Side-chain swaps in a minibinder against a bacterial CGGC domain-containing protein

The target is a bacterial CGGC domain-containing protein: MHASEGLMDLENKQYVVIVQCHLSVQRCSGYFCEKAFCERSSAFEAYPKDRPLRVLMMSCGGCSGRAVQRKVAHLLGRLRKHEGIEADQVVVHLSSCMALDNHHSPPCPHLADIRTMLDRVGVDVREGTRFSPTAERRRAEGTYRPRRD

The starting minibinder is: NNYINAEQLEELRDRILDRVERKLRESIPSPEEAERVFQYMRWMLNQMLGPDPDDPDYLYHLDDVEEWVRMFAEMNGVDVEELLRIVREFYAEQ

Here is the predicted structure of the unmutated complex.
């Protein structure tokens, strides 16, 4: 029952946006985030596999969420005008490096603000992209080392 | 040698954070405020200097780490040359 409803939430999606942490893009190409999308793995496994989906990668543009709000709103205008894609057909994925504790620990402190700003744009937001096996194993084994007591 | 591995990078990051924490506690009278500022800077440095979890065998060249630490220091108004000295001394010890 409920799994069917989650799949229906994604059935009409035409466009996925991957938002990387602005700090992480100084050194990360986004390769594994894009690969996970193309393979429909990790955070993308519920997306349809039997049809193409568009993907665009961008950085959050900095703290506070205003930059990512501006860029996503600009993209939605482009998609409506040039592709006929409406906002409810777009999903924004906040990358694992900014949204999940198991990568560069902890999640971005502005995550709630970023979600609030994107809610104002009216786009569906999901947290996560690539689930790194190494990061997951370290957490499970207790080798993850947060700030000392 | 101008390369370090992921475990060494984590140790270096922790040395930098220890220095930053001491500096913040000396300059910010409120312990709660100093802790909030420190946790934000720790998060930033983890994003900029944390090991790549999808490539655990990757090696980190001194020049790259210096560039990332310089950026971190400049963004936070921390003494750049002090932090770069920590980086250079750490690599020389390895």

All structures here, and all verdicts on whether a swap strengthens, weakens or preserves binding, are computed rather than measured.

Does M48L weaken the binder's hold on the target? No, it is predicted to strengthen it. In the binder's second helix, methionine rests against target L23, with a backbone hydrogen bond to target R27. Leucine keeps both and also reaches target Q26, so its branched shape may fit this surface better. Nearby, binder Y40 gains contact with target H110, while binder N46 stops packing against target H104. This variant becomes the parent sequence, on which further swaps are made.

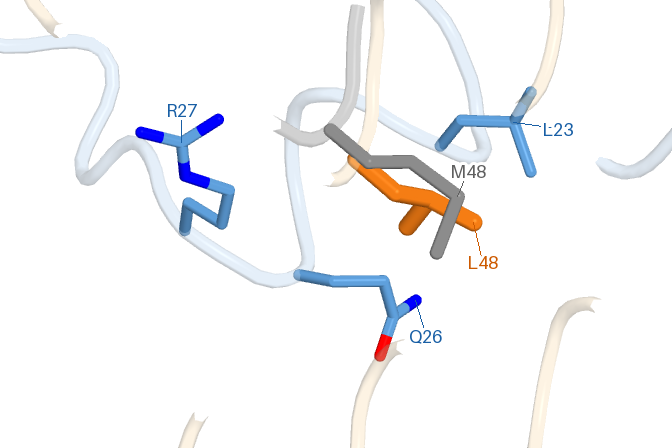
M48L beside target L23, Q26 and R27, with the old side chain in gray, the new one in orange and target residues in blue. Dashes in these pictures mark polar contacts in a single prediction; the text follows the consensus of the predictions, so the two can differ.

Should we expect M71R to boost binding? No, expect about the same binding. Methionine in the third helix lies against target Q26, and arginine keeps that contact while adding a hydrogen bond. Elsewhere some packing is gained, but binder W43 loses touch with target C21. An extra hydrogen bond need not pay, perhaps because its partners must give up bonds to water. The parent sequence stays.

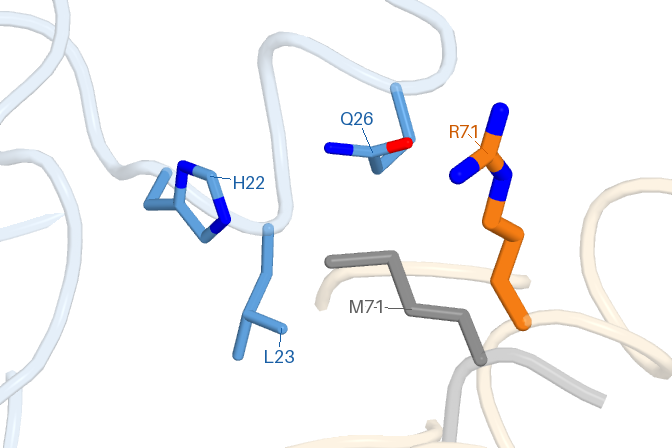
M71R with target H22, L23 and Q26.

What is your estimate for G50Q/M71H: does it improve, impair or maintain binding? It likely impairs it. In the loop after the second helix, glutamine keeps glycine's backbone hydrogen bond to target R27 and adds packing and a hydrogen bond at target H103. Histidine, like methionine, meets target Q26. These contacts do not explain the decline. The loop may need glycine's flexibility, but neither swap is tested alone, and both are dropped.

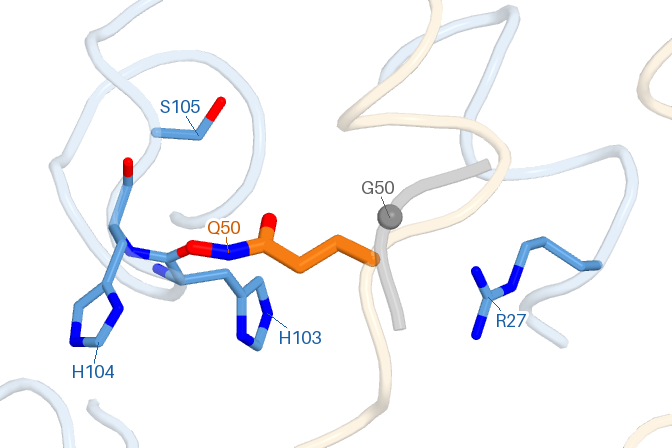
G50Q with target R27, H103, H104 and S105.

Should we prioritize E10Q/W43V when choosing binders to make? No, predicted binding falls, and the pair is set aside. Binder W43, in the second helix, spreads across target C21, L23 and P106 through P109, and hydrogen bonds to the P106 backbone. Valine reaches only target P106 and P109 and cannot make that bond. Binder E10, in the first helix, merely grazes target R147, and glutamine makes no lasting contact, so losing the large ring is the likelier cause.

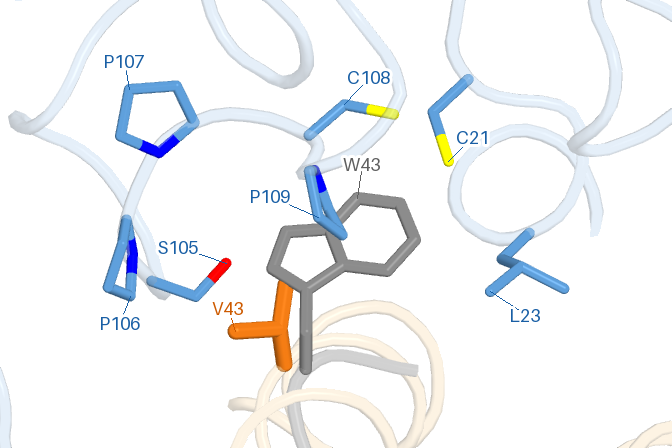
W43V with target C21, L23 and S105 through P109.

If P51V goes into the binder, is the complex more or less stable? Much more stable, by prediction. This loop proline only brushes target R27, and valine only brushes target H103. Binder W43 even loses its packing against target C21 and P106, and binder L48 its backbone bond to target R27, so the contacts do not account for the gain. Possibly removing proline's backbone constraint lets the loop settle more comfortably. P51V joins M48L in the parent sequence.

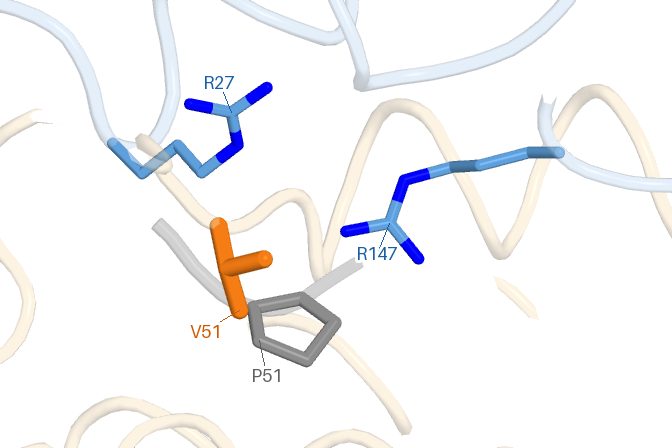
P51V with target R27 and R147.

True or false: L48F/D54P boosts affinity for the target? False, predicted affinity drops sharply, and neither swap is kept. Binder D54, in the loop, forms a salt bridge with target R130 and hydrogen bonds with target S132 and T134. Proline holds on to none of them. Phenylalanine still meets target L23 and Q26, although binder M44 loses contact with L23. The vanished polar network is a plausible cause, but the bulkier ring may contribute.

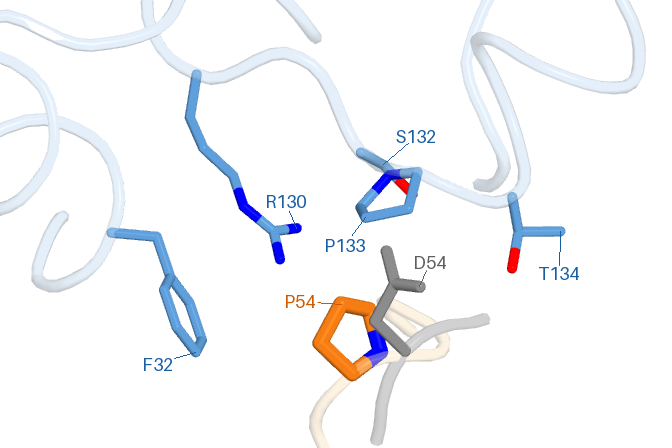
D54P with target F32, R130, S132, P133 and T134.

Does D54Y alone make this a weaker binder? Yes, it is predicted to be far weaker, so the parent sequence stands. Tyrosine lies against target F32, R130 and P133 and hydrogen bonds to the backbone of target F131. It gives up aspartate's salt bridge and the bonds to target S132 and T134. Broader packing apparently cannot replace a small, charged group suited to an arginine and neighboring hydroxyls.

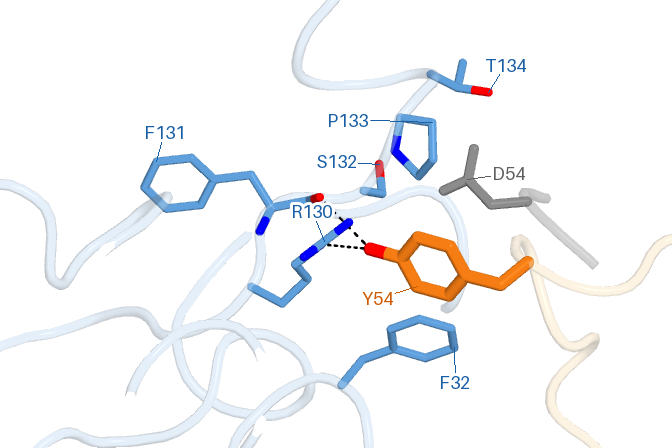
D54Y with target F32 and R130 through T134.

Is a boost in binding to be expected from E10S? No, expect essentially no change. In the current parent sequence this first-helix glutamate has no stable partner on the target, and serine only skims target R147. With so little at stake, removing the charge seems to matter little. The swap is not adopted.

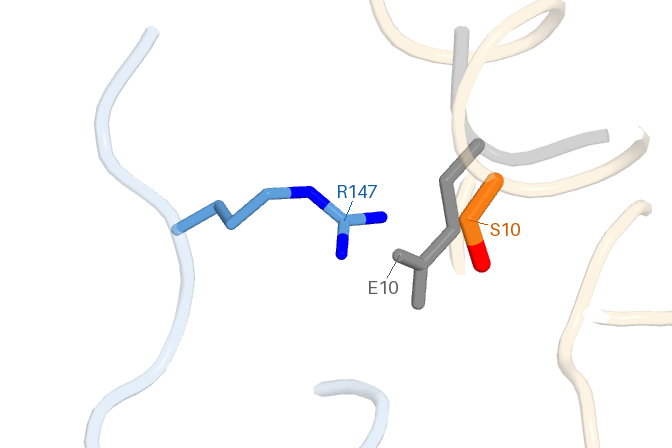
E10S with target R147.

Would you judge that W68T improves, impairs or maintains binding? It likely impairs it. Tryptophan in the binder's third helix leans on target R27 and hydrogen bonds to the backbone of target Q26. Threonine makes no lasting contact, presumably because it is too short to span the gap. The parent sequence is unchanged.

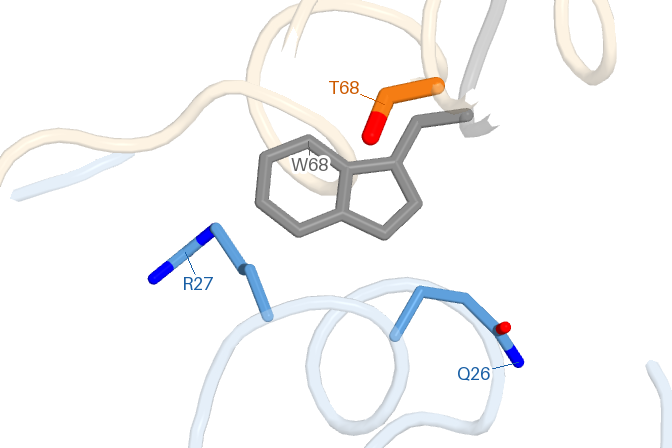
W68T with target Q26 and R27.

Does Q47F/D54L deserve priority among the binders to make? No, computed binding falls steeply, and the variant is dropped. Binder Q47, in the second helix, sits against target C21 and L23 and hydrogen bonds to target S105, while binder D54 engages target R130, S132 and T134. Neither new side chain can form hydrogen bonds, which may explain the loss. However, the variant cannot be placed reliably on the target, so its contacts are unknown and the blame cannot be divided.

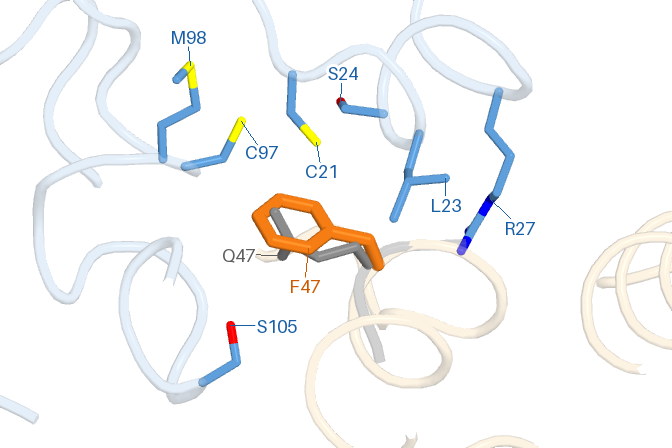
Q47F with target residues including C21, L23, S24, R27 and S105.

With L48V/D54N in the binder, would the complex be more or less stable? Far less stable, the prediction says. Valine keeps target L23 but falls short of target Q26. Asparagine touches target F32 and R130 and hydrogen bonds to R130, yet lacks the salt bridge and the bonds to target S132 and T134. Since it is close to aspartate in size, charge may be what counts, though the shorter side chain at binder position 48 could also hurt. Neither swap goes forward.

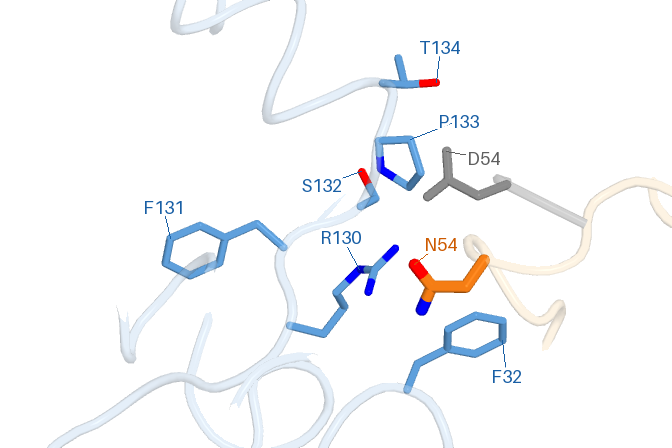
D54N with target F32 and R130 through T134.

True or false: N46Q raises the binder's affinity? False, predicted affinity stays about level. This second-helix asparagine makes only glancing contact with target H104 and S105. Glutamine also comes near target R27, P106 and R147, but engages nothing firmly, which may be why it changes so little. Binder W43 regains its packing against target P106 without evident benefit, and the parent sequence is retained.

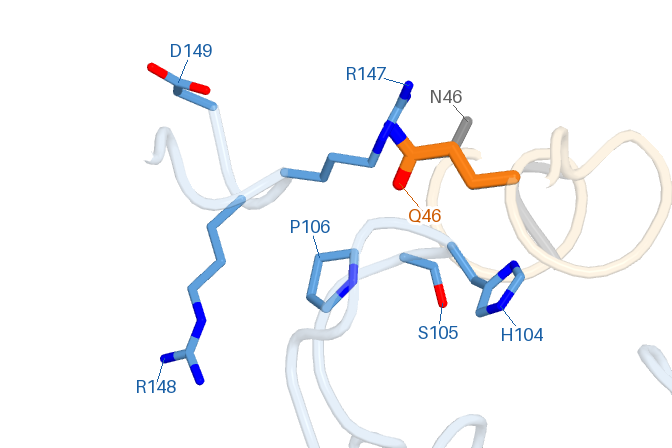
N46Q with target H104 through P106 and R147 through D149.

Does S27N/N46Y give a weaker binder? No, modelled binding is about unchanged. Binder position 27, in the first helix, has no steady hold on the target as serine or asparagine. Tyrosine at binder position 46 replaces asparagine's light touches with packing against target S105 and R147. That position appears to tolerate quite different side chains without rewarding them. The pair is not taken up.

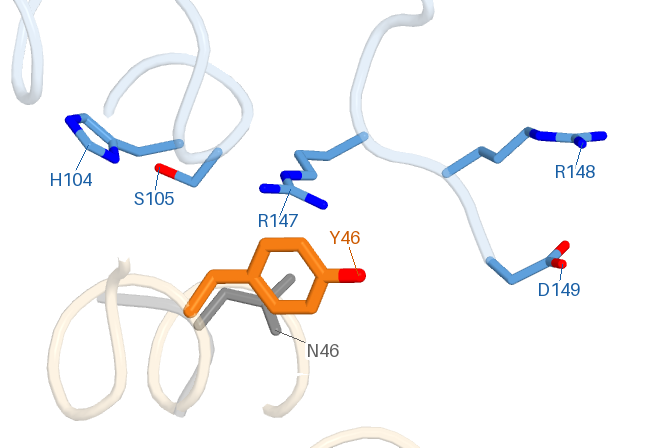
N46Y with target H104, S105 and R147 through D149.

Should we expect stronger binding from D55E/W68L? Yes, a boost is predicted. Aspartate at binder loop position 55 has no lasting contact, whereas the longer glutamate reaches target F32. Leucine gives up tryptophan's hydrogen bond to the target Q26 backbone but nestles against both Q26 and R27, preserving packing that threonine loses. Either swap or both could supply the gain, and both enter the parent sequence.

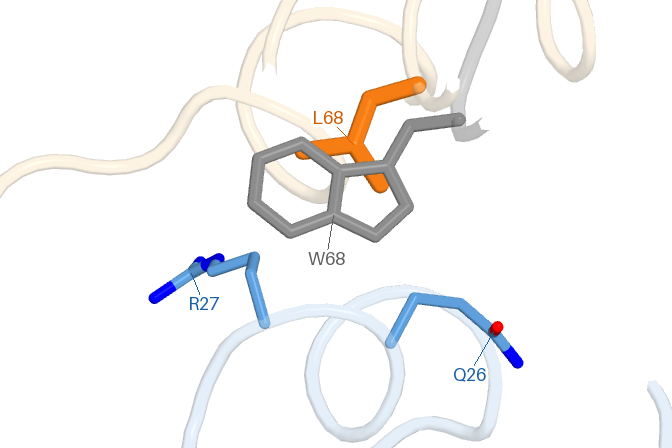
W68L with target Q26 and R27.

On this new parent sequence, do you estimate that E10S improves, impairs or maintains binding? It likely maintains it. Neither glutamate nor serine engages the target steadily. Elsewhere, binder R42 gains a salt bridge with target D149, and binder N46 loses a hydrogen bond to the backbone of target H104. The position again looks peripheral, and glutamate stays.

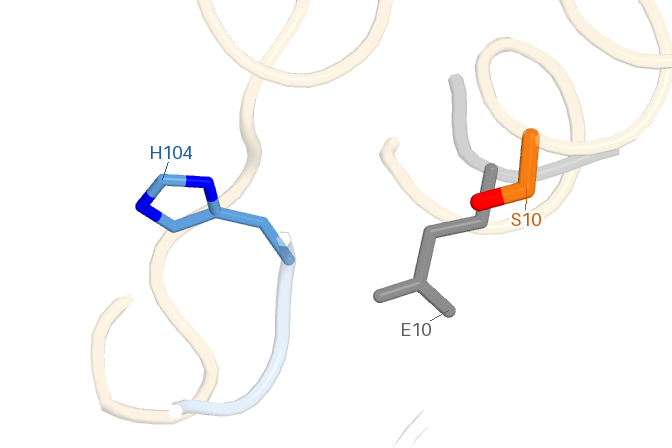
E10S with target H104.

Should E55L move up our list of binders to make? No, predicted binding declines, and the swap is left out. Glutamate rests against target F32, but leucine, although hydrophobic, finds no stable contact. Binder D52 also loses its salt bridge with target R130, binder N46 its bond to target H104, and binder L68 its contact with target Q26. Glutamate may therefore help position the whole loop, though this comparison does not tell us how much it gains over aspartate.

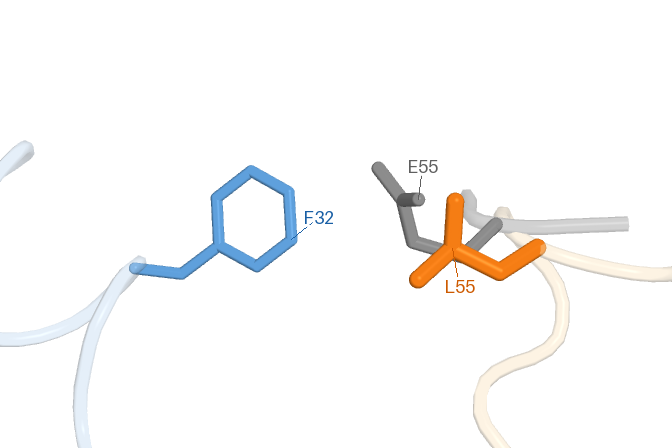
E55L with target F32.

The best variant overall carries M48L/P51V/D55E/W68L and is predicted to bind far better than the start, with a confidently modelled interface. Its sequence is: NNYINAEQLEELRDRILDRVERKLRESIPSPEEAERVFQYMRWMLNQLLGVDPDEPDYLYHLDDVEELVRMFAEMNGVDVEELLRIVREFYAEQ

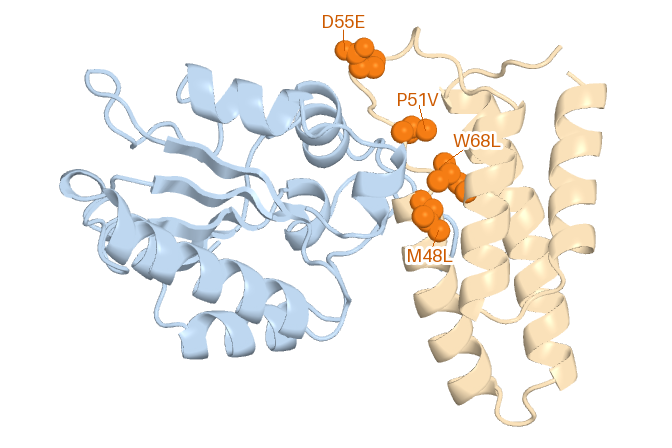
The final complex, with the target in pale blue, the binder in pale orange and the side chains of M48L/P51V/D55E/W68L as orange spheres.

What, then, does this target want from a binder? The predictions favor a second helix that covers target L23 and the stretch around target P109. That means a large aromatic side chain at binder position 43, supported by binder Y40 and M44, and leucine at 48 to reach target L23 and Q26. Binder Q47 adds hydrogen bonds to target S24 and S105, though its contribution is never isolated. In the third helix, position 68 seems to need enough reach to meet target Q26 and R27, which leucine and tryptophan both have.

In the binder's loop, the predictions favor aspartate at 54, facing target R130, S132 and T134, since every variant that replaces it fares far worse. They also strongly favor valine over proline at 51, and prefer glutamate to leucine at 55, beside target F32. They argue against shrinking binder position 43 to valine or 68 to threonine, and against trading the loop's acidic side chains at 54 and 55 for hydrophobic ones. The swaps tried at binder positions 10, 27, 46 and 71 show no predicted gain, even where they add contacts.